Nanobody swaps against a T9SS sorting domain

A glutamine sits on one of this target's strands, offering a side chain that can both donate and accept hydrogen bonds, with greasy and charged residues close by. The target is a T9SS type A sorting domain-containing protein from Reichenbachiellaceae, possibly just one domain of it, and the binder is a 118-residue nanobody.

Target sequence: VTAEDGVTIQDWLVTVTVEAEEVLSTSEEVAWSFYPNPVHDILKVKSLKEVTVYVMDLNGHQVLSAQKGTALELDVSGLGQGVYLLIVQDDKRIVSHKIVKEN

Starting nanobody: QVQLVEYGGGSVQAGGYLRLSCVASGSTSGIIYMGWYRQAPGKERELVASILSSGSIKYADSVKGRFTISRDNAKNTVYLQMNSLKPEDTAVYYCAALSILYPGYPYWGQGTQVTVSS

The two are predicted to dock like this:
């Protein structure tokens, strides 16, 4: 009895707290940059810590092999013109960024 | 808007196993990444395993060969099979997801506790 009631009360309080803090808790510990955007041929990614990066099209298909490092040069010259997602992952988090490929 | 709920946490002895699941609900059609992170007391959150919609999988070095991530696309569910558990695996495990509908905004679950006793 007490275990279920205690868990239910704690779950409710955690849920309420998360909702109240959602606006303030966007995790924006951005430790990387990428340029240029728009990009023609080479997208550079620089990071303080090692990251793994992926490039996805808007249909969810991966269009470049995954790359890992602190200073990356992604050859996008073979991609068609359009919008892609750069997914950057380090040990603590994952973030996607919109990139624009131009010919 | 995506909600993630983790299931399957609990307490086990070292050498044991657990299977976690994370069910995504809401606007799930654009999910392109799902993954597991963990945070032990006094430590920073760390990646455990992740899977992209492309099928690309990444594991932390500390769990390679012991943990397996898989995904059921029809159910928008990701699983983490955790074998040969060690006390060092004790942590709160969080599910994470990315959606093309809301780029730049990762979704996180509330977490599930895993405790491994020696």
């Amino acid at each position: 009895v007490t275990a279920e009631d205690g868990v239910t009360i704690q779950d409710w309080l955690v849920t309420v707290t998360v909702e109240a803090e959602e606006v303030l808790s966007t995790s924006e510990e951005v430790a990387w940059s990428f340029y240029p955007n728009p990009v023609h041929d080479i997208l550079k990614v620089k990071s303080l810590k090692e990251v793994t990066v992926y490039v996805m099209d808007l249909n969810g298909h991966q269009v470049l092999s995954a790359q890992k490092g602190t200073a990356l040069e992604l050859d996008v010259s073979g991609l068609g013109q359009g919008v892609y997602l750069l997914i950057v992952q380090d040990d603590k988090r994952i973030v996607s960024h919109k990139i624009v490929k131009e010919n | 808007q995506v909600q993630l709920v983790e299931y399957g946490g609990g307490s086990v002895q070292a050498g044991g196993y657990l299977r976690l699941s994370c069910v995504a609900s809401g606007s799930t059609s654009g999910i392109i990444y799902m993954g597991w992170y963990r945070q032990a007391p006094g430590k920073e959150r760390e990646l455990v395993a992740s899977i992209l919609s492309s099928g690309s999988i990444k594991y932390a070095d500390s769990v390679k060969g012991r943990f397996t991530i898989s995904r059921d696309n029809a159910k928008n569910t990701v699983y983490l099979q955790m074998n040969s558990l060690k006390p060092e695996d004790t942590a709160v495990y969080y599910c994470a997801a990315l959606s093309i509908l809301y780029p730049g905004y990762p979704y996180w679950g509330q977490g599930t506790q895993v405790t491994v006793s020696s």

Numbering runs sequentially along each chain, with no antibody scheme. The glutamine is the target's Gln89. At the start, the nanobody's CDR1 and framework meet it, CDR2 lies by the target's Tyr54 and Gln62, and CDR3 covers the target's Leu85, Ile87 and Ile94. All structures and effects here come from computer prediction, so real binding may differ.

Every swap is in the nanobody, and each mutant is built from and compared with the best design so far.

1. Good or bad for binding: S53P, in CDR2? Result: neither, by prediction. Ser53 hydrogen-bonds to the backbone of the target's Gly60. Proline cannot donate that bond and finds no lasting contact. The pose shifts and the binder's Leu98 leaves the target's Val95, yet the design holds up, which suggests the bond is dispensable. Serine stays.

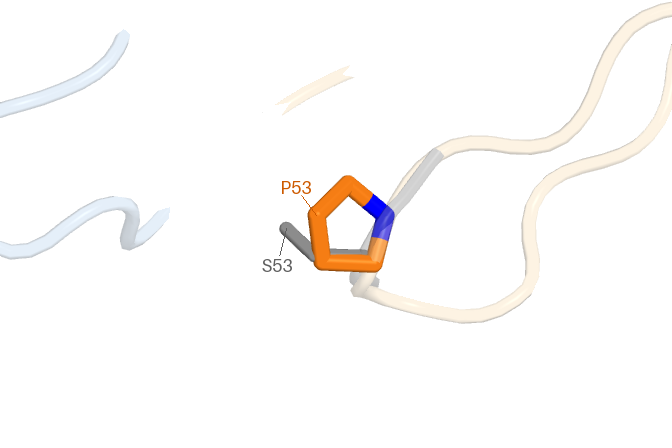
S53P with the old binder laid onto the new pose, the old side chain gray and the new one orange; target residues, blue in these close-ups, are too distant to appear here. Each close-up shows one of several predicted models, with close polar atoms joined by dashes; the text counts only contacts that most of the models share.

2. Does K58D, in CDR2, help or hurt? Result: it hurts predicted binding badly. Lys58 touches and hydrogen-bonds to the target's Thr52, though it lies near the like-charged target Lys68. Aspartate might seem a natural partner for that lysine, but the mutant has no reliable pose, leaving no contacts to explain the drop. The swap is discarded.

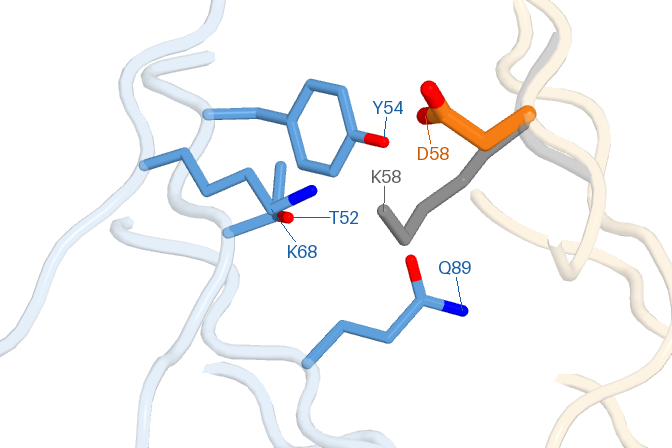
K58D laid onto the earlier design's pose, with target Thr52, Tyr54, Lys68 and Gln89.

3. After P106F, in CDR3, does the binder hold the target more or less avidly? Result: far less avidly, the prediction says. Pro106 only grazes the target's Ile94, and with phenylalanine the complex cannot be placed with confidence. Perhaps proline's rigidity shapes the loop, or the larger ring has no room. Proline remains.

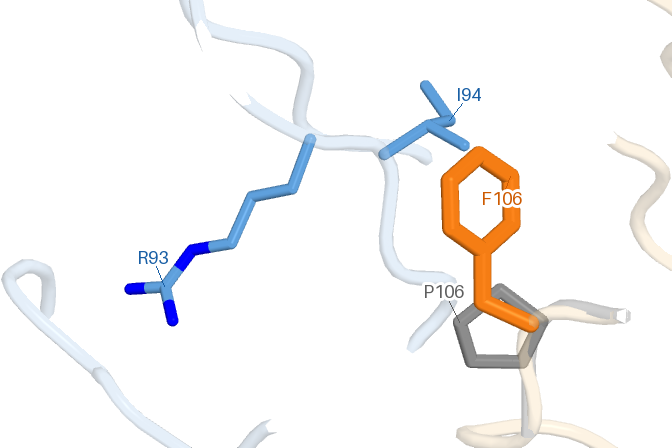
P106F laid onto the earlier design's pose, with target Arg93 and Ile94.

4. Does K58F make the binder less effective? Result: no, it is predicted to be more effective. Phenylalanine gives up lysine's hydrogen bond and just brushes the target's Thr52, Tyr54, Lys68 and Gln89. The binder's Tyr105 and Pro106 settle against target Val95 and Ile94, while its Arg45 loses a backbone bond to Lys92 and its Leu98 leaves Val95. Relieving repulsion from Lys68 may help, but aspartate removes the positive charge too, so a neutral, bulky group probably matters. K58F is carried forward.

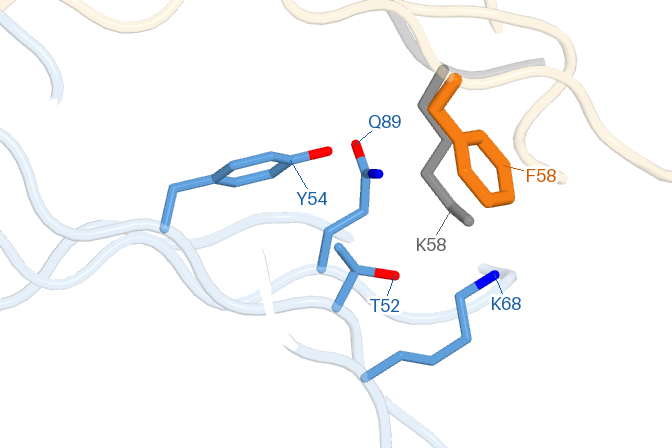
K58F beside target Thr52, Tyr54, Lys68 and Gln89.

5. What happens to binding if we go with P103I, in CDR3? Result: it is expected to improve. Pro103 rests on the target's Leu85. Isoleucine keeps that contact and also reaches the target's His97 and Lys98, so a branched, greasy side chain seems to cover more of this strand. P103I joins K58F in the best design so far.

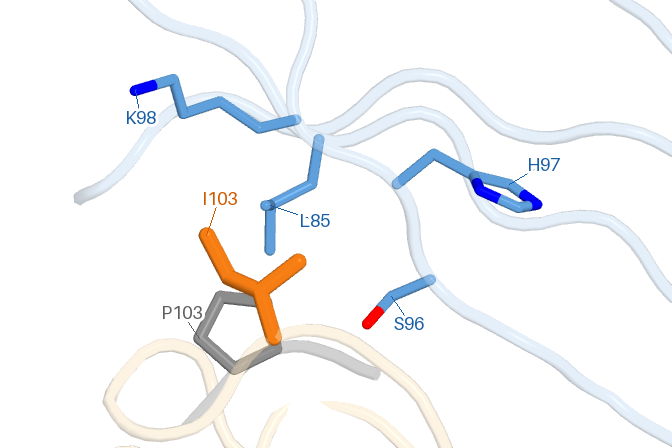
P103I with target Leu85, Ser96, His97 and Lys98.

6. Does the mutant with I32V in CDR1 and Y105N in CDR3 outperform the best design so far? Result: no, predicted binding is on par. Ile32 nestles against the target's Met56 and Ile87, which the shorter valine only skims. Tyr105 lies against target Glu29 and Val95, while asparagine keeps just a faint touch on Val95. The binder's Tyr37 gains target Ile94, and its Ile100 loses Leu85. The lighter packing is tolerated overall, but neither swap is kept.

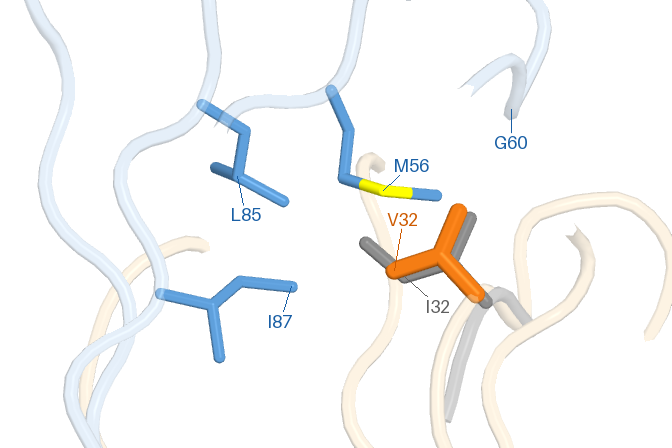
I32V with target Met56, Gly60, Leu85 and Ile87.

7. Good or bad for binding: Y33I, in CDR1? Result: very bad, as modelled. Tyr33 hydrogen-bonds to the target's Gln89 and leans on its Ile94. Isoleucine keeps Ile94 and adds Ile87, but has no polar group for the glutamine. Even a new bond from the binder's Tyr37 to the target's Arg93 backbone does not compensate. Tyrosine stays.

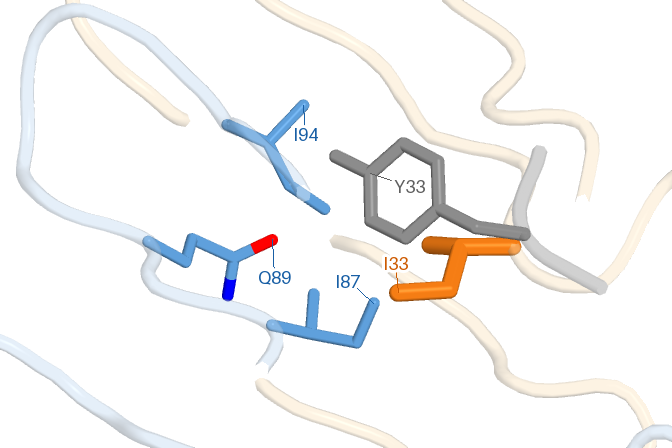
Y33I with target Ile87, Gln89 and Ile94.

8. Does Y33W help or hurt? Result: neither, in the prediction. Like tyrosine, tryptophan is an aromatic hydrogen-bond donor, and it preserves both the bond to target Gln89 and the contact with Ile94. That likely explains why it is tolerated where isoleucine is not. The binder's Tyr37 adds a bond to the target's Ile94 backbone with no clear benefit, and the swap is not adopted.

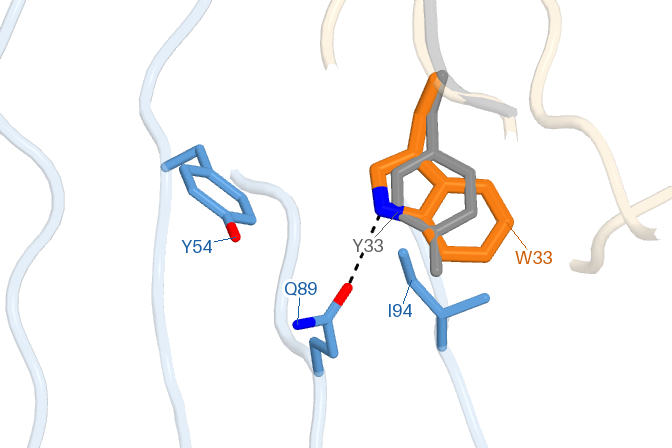
Y33W with target Tyr54, Gln89 and Ile94, the old binder laid onto the new pose.

9. After L52Q, in CDR2, does the binder hold on more or less avidly? Result: much less avidly, by prediction. Leu52 sits against the target's Tyr54. Glutamine stays there and even adds a hydrogen bond, but its neighbours suffer: the binder's Ser50 loses its bond to target Gln89, and its Ser54 and Ser56 lose a contact and a bond, respectively, with Gln62. A polar group here appears to unsettle the loop. Leucine is retained.

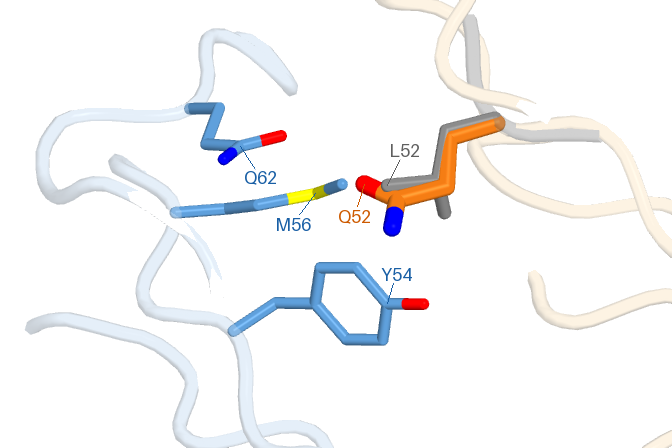
L52Q with target Tyr54, Met56 and Gln62, the old binder laid onto the new pose.

10. Do S56T in CDR2 and I100V in CDR3 together make the binder less effective? Result: no, the computed binding is better. Threonine keeps serine's hydrogen bond to the target's Gln62 while adding a methyl group. Ile100 touches target Leu85, and the smaller valine touches both Leu85 and Leu58, perhaps fitting that greasy spot more neatly. Neither swap is tested alone, so the credit cannot be divided. Both are carried forward.

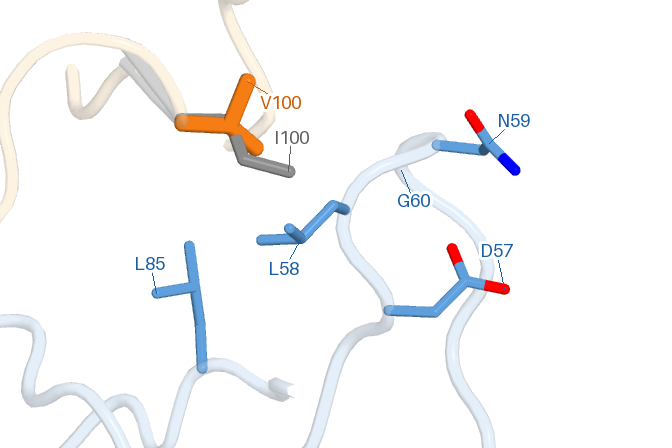
I100V with target Asp57, Leu58, Asn59, Gly60 and Leu85.

11. What happens to binding if we go with L52F? Result: it is predicted to weaken. Leu52 now lies against the target's Tyr54 and Met56. Phenylalanine keeps both and extends to target Ile87, but the binder's Ile32 loses its own hold on Ile87. The ring seems to crowd a neighbour out, so leucine stays.

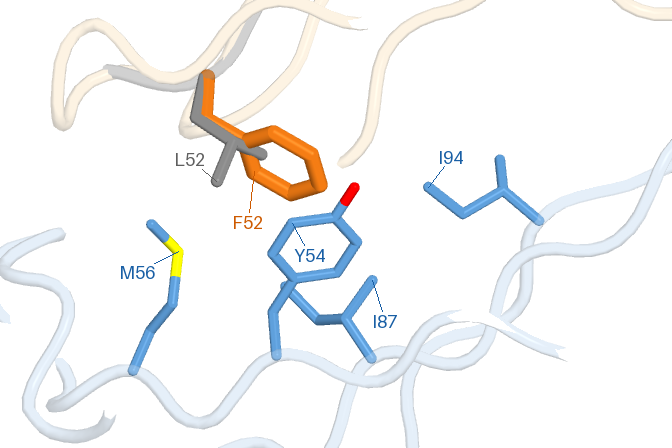
L52F with target Tyr54, Met56, Ile87 and Ile94, the old binder laid onto the new pose.

12. Does Y33W, now alongside Thr56 and Val100, outperform the best design so far? Result: no, modelled performance is level. Tryptophan again reproduces tyrosine's bond to target Gln89 and its contact with Ile94. The two rings look interchangeable in both backgrounds, and Tyr33 remains.

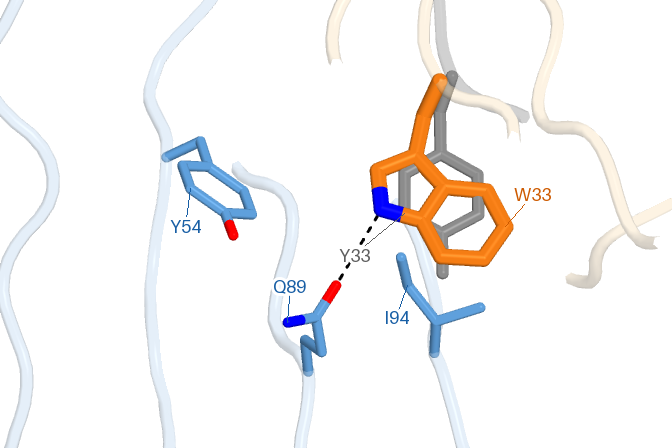
Y33W with target Tyr54, Gln89 and Ile94.

13. Good or bad for binding: L52Y in CDR2 with G104A in CDR3? Result: very bad, according to the prediction. Before the swaps, Leu52 meets the target's Tyr54 and Met56, and Gly104 pairs backbone to backbone with its Ser96. Afterwards no trustworthy pose emerges. Tyrosine may be too bulky, or alanine's methyl may disturb the pairing, and this mutant cannot tell us which. Both are dropped.

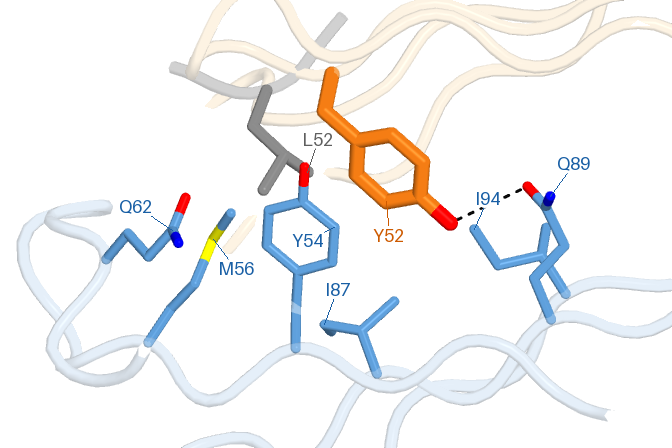
L52Y with target Tyr54, Met56, Gln62, Ile87, Gln89 and Ile94.

14. Does Y105R, in CDR3, help or hurt? Result: neither, as computed. Tyr105 rests on the target's Val95, whereas arginine forms no persistent contact. Losing the ring at so little cost suggests that it contributes little. The design is left as it is.

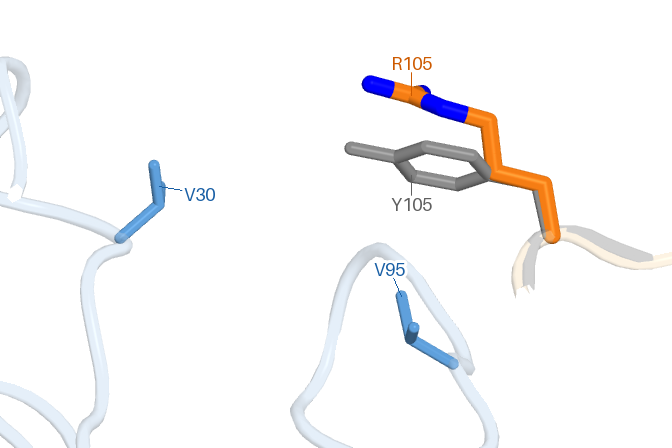
Y105R with target Val30 and Val95.

15. After I32F and L52Y, does the binder hold on more or less avidly? Result: far less avidly in the model. Phe32 keeps isoleucine's contacts with target Met56 and Ile87 and adds Gly60 and Leu85. Tyr52 keeps leucine's with Tyr54 and Met56 and adds a hydrogen bond to Gln89. However, the binder's Tyr33 and Ser50 lose their bonds to Gln89, and its Leu47 loses touch with it. The added bulk plausibly disrupts the glutamine's partners, though neither swap can be blamed alone. Neither is kept.

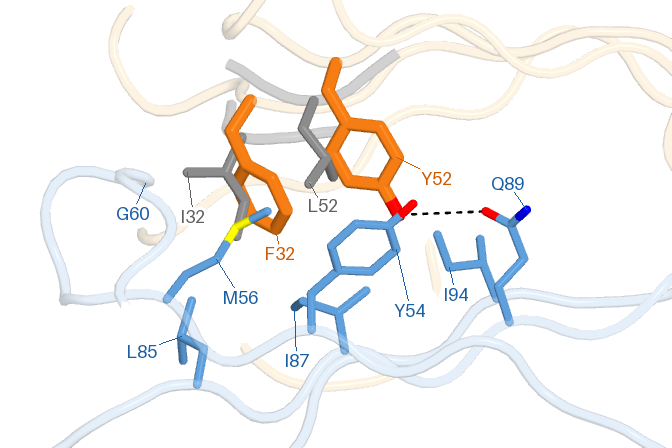
I32F and L52Y with target Tyr54, Met56, Gly60, Leu85, Ile87, Gln89 and Ile94.

16. Does Y105D make the binder less effective? Result: no, it is predicted to be about equally effective. Aspartate only grazes the target's Val95, where tyrosine makes fuller contact. With either charge tolerated, this position looks peripheral. Tyr105 stays.

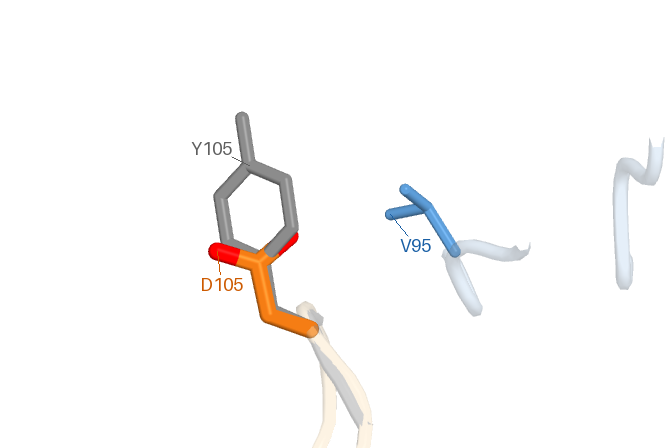
Y105D with target Val95, the old binder laid onto the new pose.

17. What happens to binding if we go with Y33E? Result: predicted binding falls sharply. Glutamate still touches target Ile94 but lacks tyrosine's bond to Gln89. The pose shifts, separating the binder's Ile32, Leu52 and Ser54 from target Ile87, Met56 and Gln62, respectively. Polarity alone seems insufficient here, since only the aromatic donors keep the bond. The swap is rejected.

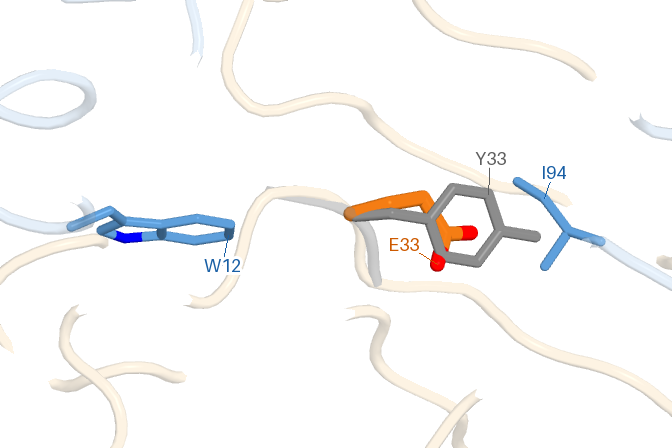
Y33E with target Trp12 and Ile94, the old binder laid onto the new pose.

18. Does I103V, in CDR3, outperform the best design so far? Result: no, the two are predicted to be on par. Valine touches the same target residues as isoleucine: Leu85, Ser96, His97 and Lys98. The extra carbon appears unnecessary, but with nothing gained, Ile103 stays.

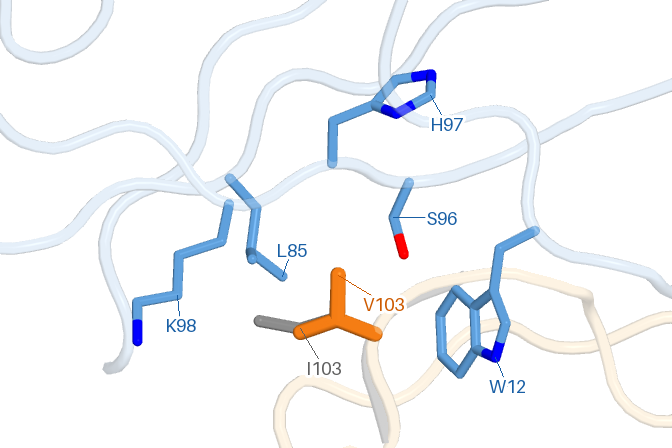
I103V with target Trp12, Leu85, Ser96, His97 and Lys98, the old binder laid onto the new pose.

The best design overall is the mutant from trial 10, carrying S56T, K58F, I100V and P103I. It has a confidently modelled interface and is predicted to bind far better than the starting nanobody.

Final sequence: QVQLVEYGGGSVQAGGYLRLSCVASGSTSGIIYMGWYRQAPGKERELVASILSSGTIFYADSVKGRFTISRDNAKNTVYLQMNSLKPEDTAVYYCAALSVLYIGYPYWGQGTQVTVSS

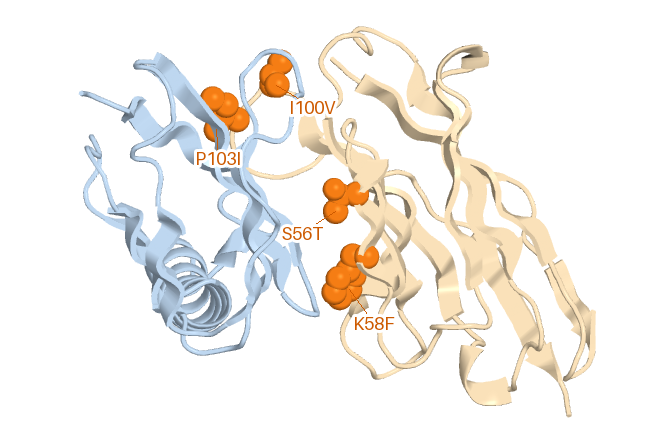
The whole final complex, with the target pale blue, the binder pale orange and the side chains that differ from the start as orange spheres.

So what does this target want? The predictions favor keeping its Gln89 hydrogen-bonded to the binder's Ser50 and to an aromatic donor, tyrosine or tryptophan, at position 33. Over the target's Tyr54, Met56, Leu58, Leu85 and Ile87, they favor compact, greasy side chains: leucine at binder position 52, isoleucine or valine at 32 and 103, and valine at 100, which arrives together with threonine at 56, a partner for target Gln62. Near the target's Lys68, phenylalanine at binder position 58 is preferred to either charge tried.

The final model also retains the backbone pairing of binder Gly104 with target Ser96, and framework contacts that include a salt bridge from binder Glu44 to target Lys92, though none of these is tested alone. Binder positions 53 and 105 look forgiving. The predictions argue against isoleucine or glutamate at 33, polar or aromatic replacements at 52, aspartate at 58 and phenylalanine in place of Pro106. Above all, they discourage gaining a new contact at the expense of the bonds around the target's Gln89.